# Replacing side chains in a minibinder for a MarR family regulator

The target is a MarR family transcriptional regulator from Actinomycetota.

Target sequence: MRNEPEPNWLDDEEMDAWIQVAILLSRLPHALDAQLLRDAQLTHFEYEVLASLSEAPDRTLRMSTLAELANGSLSRLSHVVTRLEKREWVQRRPCPEDGRYTNASLTGAGWDKVVETAPGYAANVRELVVDRLSRAQLRQLAAIGRRINGIPPGSRQPTAYRSSTTPDSKARD

Starting minibinder: SETIFDRLFKLPESLVRELEETKPKTAKEVIAIVKPFLEKLLELTANEGPDGETVLDRGKFFAGAMIFIYIQRVEKQ

The two are predicted to dock like this:
């Protein structure tokens, strides 16, 4: 039998949880931008672009790929990359395999900028989130985030922040 | 002087205050309060480049959240 739509409204506990998420999404991005603008003269989106390139093979990504990794539109990304090029942290070049596509690459100066900026960013993340939580709450937050994002339990997230399990690297002389 | 980030940081609080003080009774009244907020947000972010796009996206999300919260409150009554 077909139900007539009464919206599946949230109960009081569900609404409180949603309100806290909405507040975090309002305040946290601003706080991240504030620290980066103050200490590194970067927006958070600019830092994400530089960090994504720093993690990429040969520190290079296609612009279309980079827009997805930085969670922005290609138009917005292009404006940001122009600003980063003027500061000599990023270079754009035609893709050597197909000149219709454009690659963005992190320069040596851009790499140095990421390395210089990352410690302050980590300290800010600690102040805003990590150090306010118990160990149990921190584990729960990670589990909650993975569930909401659709990430299966036990999946690894590629980041510089995870402990290395890299195999022994001295196989070559 | 106040930057665009500083102005928009305070807009979420002012929208909530207006919703709480006005006490809208219908979905139409909730939207009538949120719509000027969105129009102001569009105006403030115009010609601000990618920073404006970022701030606009954040403000749209917040406005959508407020619409949902306050419409639920009036529809459940």
């Amino acid at each position: 039998m077909r139900n007539e739509p009464e919206p599946n409204w949230l109960d009081d506990e569900e609404m409180d949880a949603w309100i806290q998420v909405a507040i975090l999404l309002s305040r946290l991005p601003h706080a991240l931008d504030a620290q980066l603008l103050r200490d590194a003269q970067l927006t958070h989106f600019e830092y994400e672009v530089l960090a994504s390139l720093s993690e990429a093979p040969d520190r290079t990504l296609r612009m279309s790929t980079l827009a997805e990794l930085a969670n922005g539109s290609l138009s917005r990304l292009s404006h940001v990359v122009t600003r980063l090029e003027k500061r000599e942290w990023v270079q754009r070049r035609p893709c050597p395999e197909d000149g219709r596509y454009t690659n963005a690459s992190l320069t040596g100066a851009g790499w140095d900028k990421v390395v210089e900026t990352a410690p302050g960013y980590a300290a800010n993340v600690r102040e805003l989130v990590v150090d306010r939580l118990s160990r149990a709450q921190l584990r729960q937050l990670a589990a909650i985030g993975r569930r909401i994002n659709g990430i299966p339990p036990g999946s690894r997230q590629p980041t510089a922040y995870r402990s290395s399990t890299t195999p022994d690297s001295k196989a070559r002389d | 002087s106040e930057t665009i980030f500083d102005r928009l940081f305070k807009l979420p609080e002012s929208l909530v205050r207006e919703l709480e003080e006005t006490k809208p009774k219908t979905a139409k009244e909730v939207i009538a309060i949120v719509k000027p907020f969105l129009e102001k947000l569009l105006e403030l972010t115009a010609n601000e480049g990618p920073d404006g796009e970022t701030v606009l996206d954040r403000g749209k999300f917040f406005a959508g959240a407020m619409i949902f919260i306050y419409i639920q409150r009036v529809e459940k009554q």

All structures here, and all judgments of whether a change helps, hurts or preserves binding, are computed rather than measured.

## Mutant 1: Phe9Glu/Pro12Lys

The Phe9Glu/Pro12Lys mutant is predicted to bind much better than the starting design. In the binder's first helix, Pro12 only grazes target Ser26, whereas the longer Lys12 hydrogen bonds to its side chain and backbone. Glu9 rests against target His30, as Phe9 does. Binder Asp6 gains a hydrogen bond to that histidine, while binder Glu13 loses its salt bridge to target Arg27.

This polar patch probably suits polar partners, though neither replacement can take sole credit. The double mutant becomes the parent sequence, the base for further replacements.

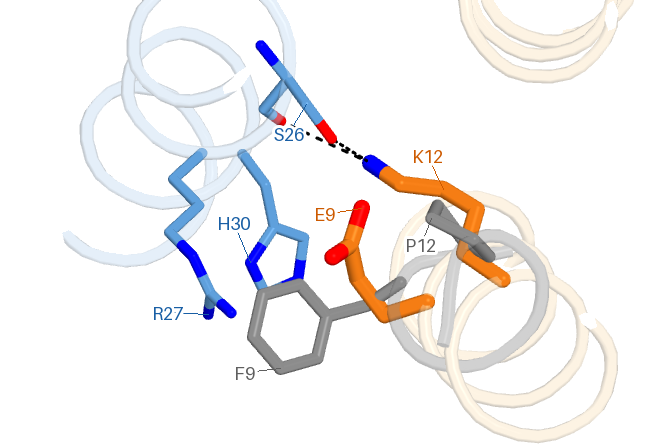
Phe9Glu/Pro12Lys, with old side chains in gray, new ones in orange, and target Ser26, Arg27 and His30 in blue. In every panel, a dashed line is a polar contact in that particular model; the description keeps to bonds found in a majority of the models.

## Mutant 2: Pro50Thr/Ile69Leu

Between Pro50Thr/Ile69Leu and the parent sequence, predicted binding strongly favors the parent. In the binder's third helix, Pro50 lies against target His79, Val80 and Arg83. Thr50 keeps the valine contact and hydrogen bonds to the histidine, but loses the arginine. Farther along, Leu69 touches target Met15 as well as Ile19.

These contacts do not readily explain so large a drop, though losing proline's rigidity may matter. Neither replacement is kept.

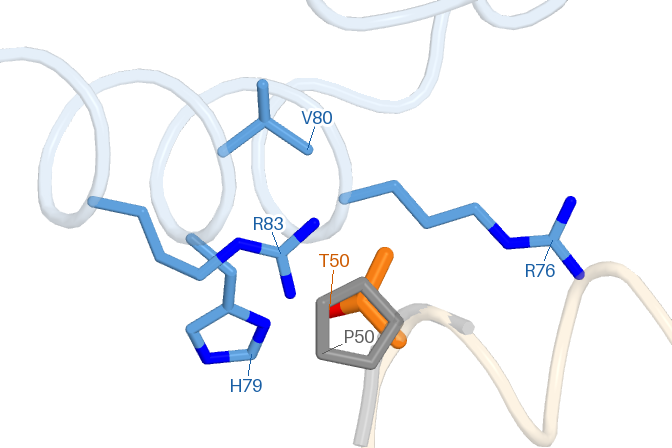
Pro50Thr beside target Arg76, His79, Val80 and Arg83.

## Mutant 3: Glu9Thr

Here Glu9Thr sharply lowers predicted binding. Threonine hydrogen bonds to target His30 where glutamate leans against it, but binder Asp6 loses its own bond to that histidine. The new bond may be a poor trade for the old arrangement, and the binder keeps Glu9.

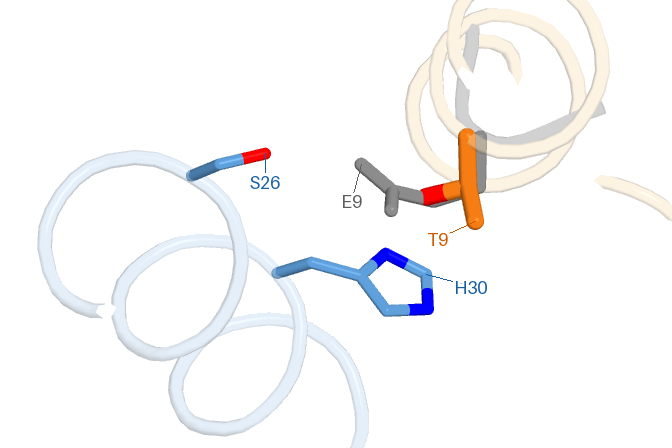
Glu9Thr beside target Ser26 and His30.

## Mutant 4: Asp57Asn/Glu75Lys

Asp57Asn/Glu75Lys amounts to a predicted setback. In the third helix, neutral Asn57 gives up the salt bridge from Asp57 to target Arg76. Lys75 touches target Trp9 as Glu75 does, but binder Lys76 slips off that ring. The lost charge pair is a plausible cause, although the two replacements cannot be separated. Both are dropped.

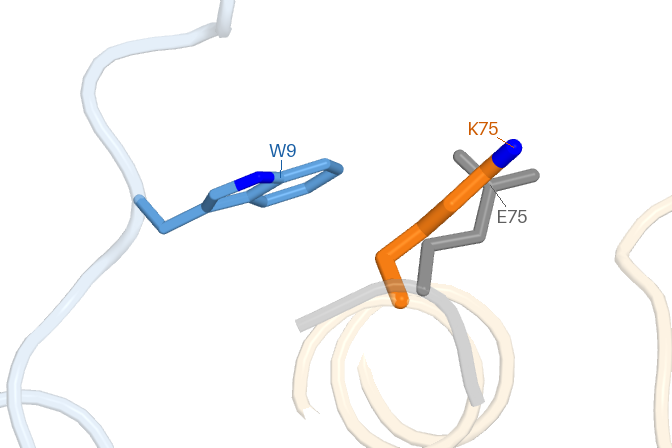
Glu75Lys beside target Trp9.

## Mutant 5: Phe61Glu

With Phe61Glu applied, binding is expected to stay about the same. Phe61, in the binder's third helix, covers target Trp18, Ala22 and Leu25, while glutamate finds no lasting partner. Uncovering a hydrophobic patch would normally be costly, and a new contact between binder Glu53 and target Arg76 hardly explains the tolerance. The parent sequence retains Phe61.

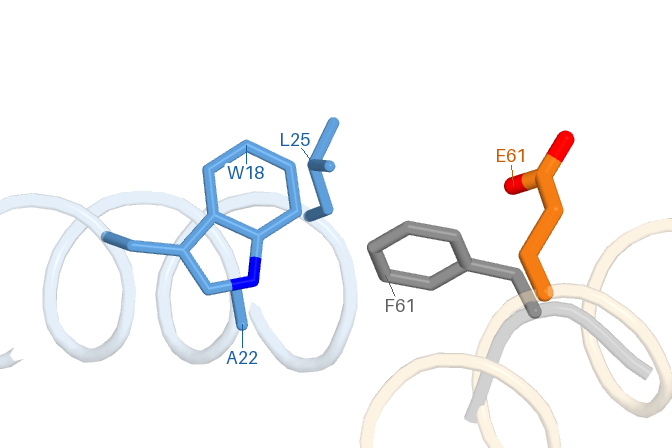
Phe61Glu beside target Trp18, Ala22 and Leu25.

## Mutant 6: Arg58Gln/Gln72Asn

The modeled complex suggests that Arg58Gln/Gln72Asn greatly loosens binding. Binder Arg58, in the third helix, lies against target Pro29 and forms a salt bridge with target Asp33; the shorter, neutral glutamine only brushes them. Asn72 preserves Gln72's contacts with target Trp9, Met15 and the Leu10 backbone, but binder Lys76 loses its hydrogen bond to that backbone.

Either loss could contribute, and the parent sequence stands.

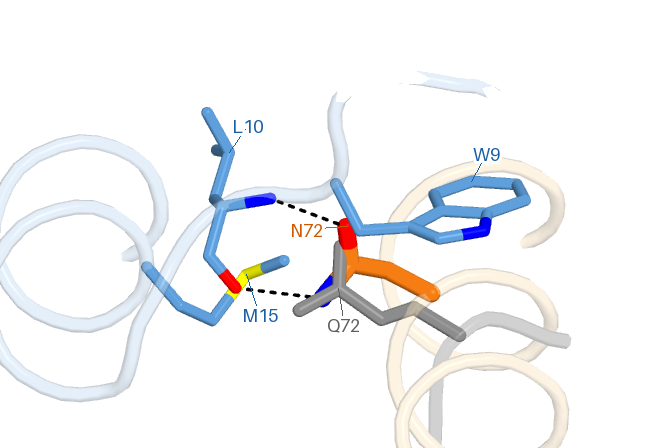
Gln72Asn beside target Trp9, Leu10 and Met15.

## Mutant 7: Phe68Leu

The Phe68Leu mutant is predicted to bind worse than the parent sequence. From the third helix, Phe68 spans target Leu10, Met15 and Trp18, whereas leucine reaches only the tryptophan. Both side chains are hydrophobic, so the ring's breadth probably matters on this surface. The binder keeps Phe68.

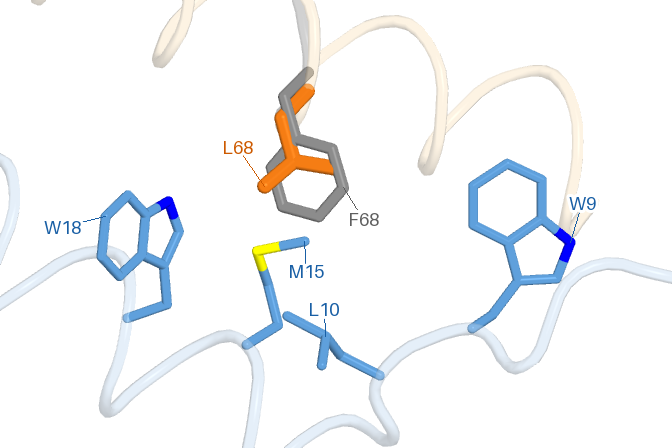
Phe68Leu beside target Trp9, Leu10, Met15 and Trp18.

## Mutant 8: Phe37His

Phe37His versus the parent sequence is a tie in predicted binding. Position 37 sits in the binder's second helix, where neither ring makes sustained contact with the target, which likely explains the indifference. The replacement is not carried forward.

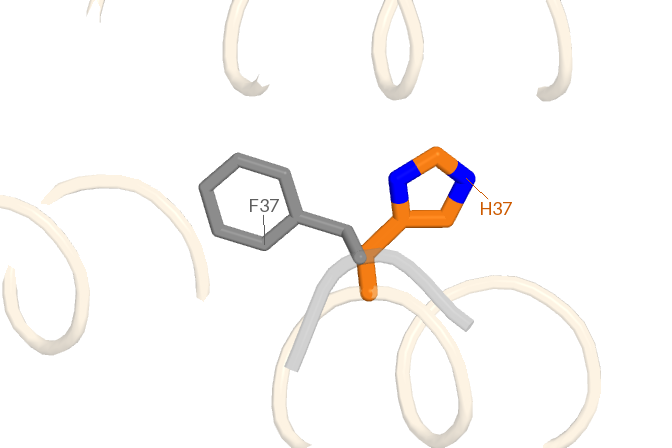
Phe37His, with no target residue near enough to draw.

## Mutant 9: Glu53Gln

Here Glu53Gln keeps predicted binding steady. In the parent sequence, this third-helix glutamate only skims target Arg76 and His79, and glutamine makes no persistent contact. The charge seems to contribute little in this setting, and the parent sequence is unchanged.

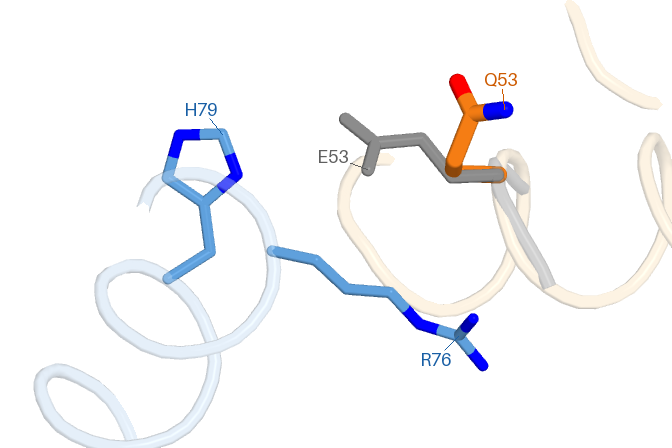
Glu53Gln beside target Arg76 and His79.

## Mutant 10: Phe5Asn/Phe61Ser

In short, Phe5Asn/Phe61Ser is a large predicted setback. Phe5, in the binder's first helix, nestles against target Asp33, Leu37 and Thr43, while binder Phe61 covers the patch around target Ala22. With small polar residues at both positions, the binder cannot be placed reliably, so its new contacts are unknown.

The tolerance for Phe61Glu casts suspicion on position 5, without clearing serine at 61. Both replacements are discarded.

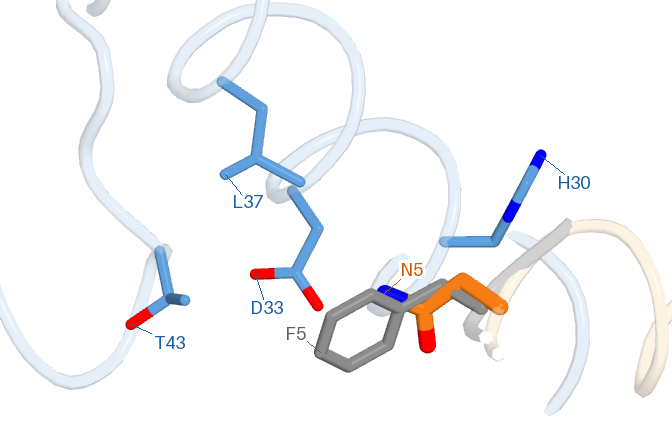
Phe5Asn beside target His30, Asp33, Leu37 and Thr43.

## Mutant 11: Asp51Glu

When Asp51Glu is applied, binding is expected to strengthen. This third-helix position keeps its salt bridge to target Arg83, and glutamate, longer by a methylene group, also reaches target Thr43. The extra reach apparently outweighs sitting near the like charge of target Glu46. This mutant becomes the parent sequence.

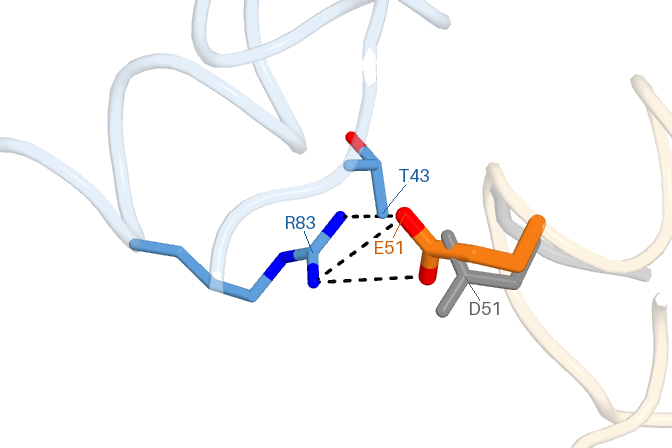
Asp51Glu beside target Thr43 and Arg83.

## Mutant 12: Ile69Tyr/Arg73Ile

Modeling suggests that Ile69Tyr/Arg73Ile binds far more loosely than the new parent sequence. In the third helix, Tyr69 keeps the contact with target Ile19 and adds target Met15, while Ile73 loses arginine's glancing touch on target Ile19. Binder Lys76 also lets go of target Trp9 and the Leu10 backbone.

The bulkier ring or the lost arginine may unsettle this end of the helix. Neither replacement is retained.

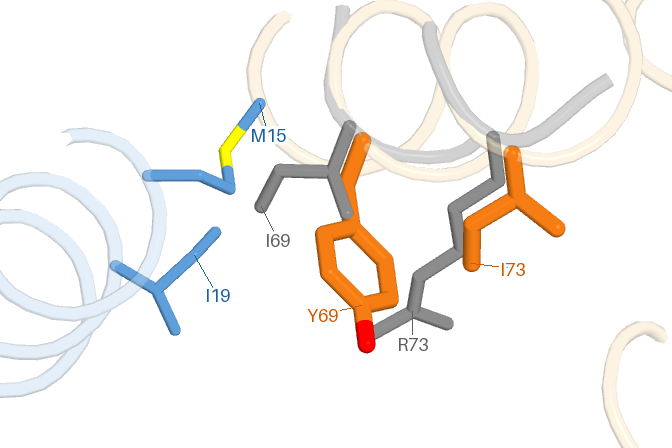
Ile69Tyr/Arg73Ile beside target Met15 and Ile19.

## Mutant 13: Arg58Gln/Phe68Pro

For Arg58Gln/Phe68Pro, the prediction is much weaker binding. The binder gives up the arginine that pairs with target Asp33 and the ring that covers target Leu10, Met15 and Trp18. Proline may also distort the third helix, since it cannot donate a backbone hydrogen bond. No trustworthy bound arrangement emerges to distinguish these causes, and the parent sequence stays.

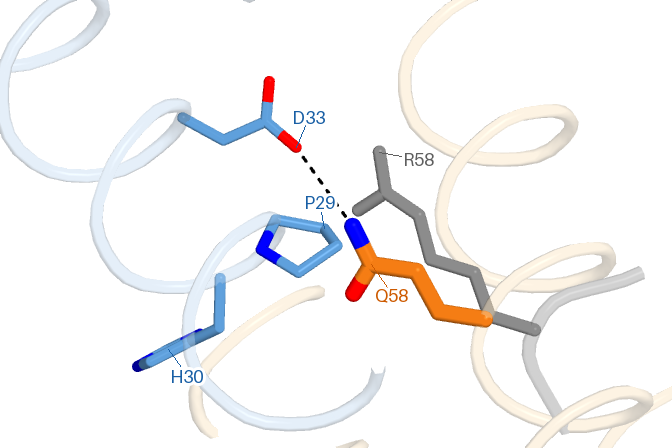
Arg58Gln beside target Pro29, His30 and Asp33.

## Mutant 14: Phe5Ile

Set Phe5Ile against the parent sequence, and the parent has a large advantage in predicted binding. Isoleucine touches target His30 and Asp33 but misses target Leu37 and Thr43, which phenylalanine reaches. A shorter, branched side chain seems unable to stand in for the ring, even though it is hydrophobic. The binder keeps Phe5.

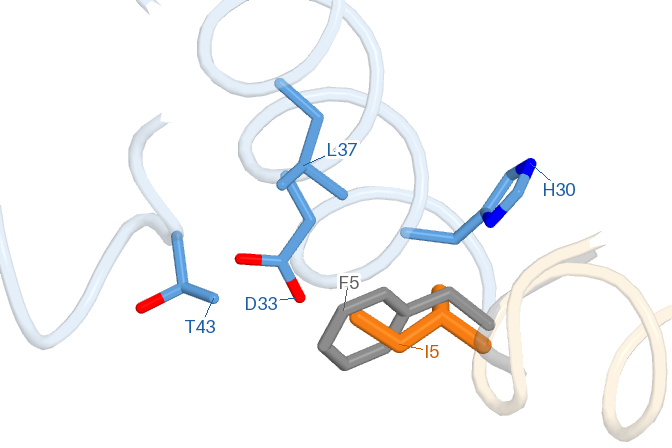
Phe5Ile beside target His30, Asp33, Leu37 and Thr43.

## Mutant 15: Glu9Phe/Pro50Ala

Here Glu9Phe/Pro50Ala lowers predicted binding by a wide margin. The restored Phe9 still rests on target His30, but little Ala50 makes only faint contact where proline fits against target His79 and Val80. Binder Phe61 also loses target Ala22, while binder Phe62 gains target Ser26.

Poorer packing at position 50 and the missing glutamate at 9 could both play a part. Neither replacement is kept.

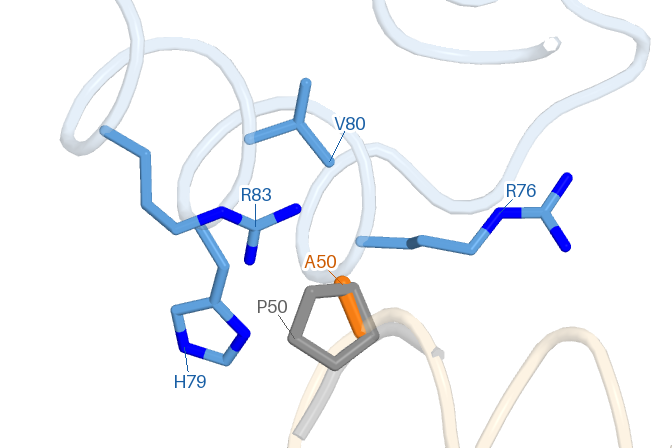
Pro50Ala beside target Arg76, His79, Val80 and Arg83.

## What this target wants from a binder

The best design is mutant 11, which carries Phe9Glu/Pro12Lys/Asp51Glu and is predicted to bind far better than the start.

Final sequence: SETIFDRLEKLKESLVRELEETKPKTAKEVIAIVKPFLEKLLELTANEGPEGETVLDRGKFFAGAMIFIYIQRVEKQ

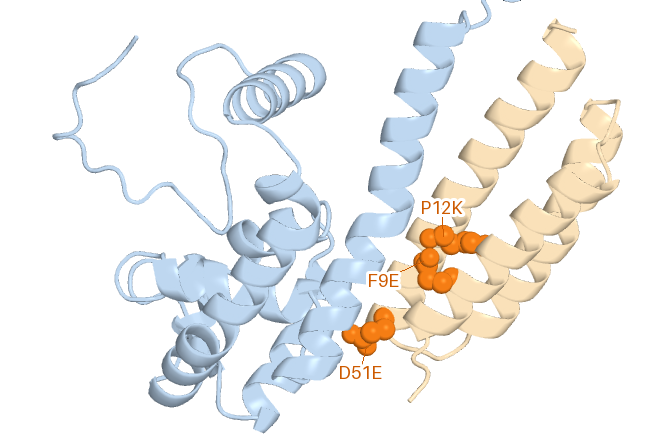
The final complex, with the target in pale blue, the binder in pale orange, and side chains that differ from the start as orange spheres.

On the binder's first helix, the predictions favor phenylalanine at 5, reaching target Leu37 and Thr43. They also favor polar partners for target His30 and Ser26, supplied by binder Asp6, Glu9 and Lys12.

On the third helix, they favor glutamate over aspartate at 51, facing target Arg83, and phenylalanine at 68, across target Leu10, Met15 and Trp18. Paired replacements suggest, less firmly, keeping proline at 50, an acid at 57 for target Arg76, and arginine at 58 for target Asp33. They similarly support preserving binder Lys76's hold on target Trp9 and Leu10.

Binder positions 37, 53 and 61 each tolerate the lone replacement tried there. What the predictions warn against is shrinking the rings at 5 and 68, putting threonine at 9 and, more tentatively, neutralizing 57 or 58 or placing proline in the middle of the third helix.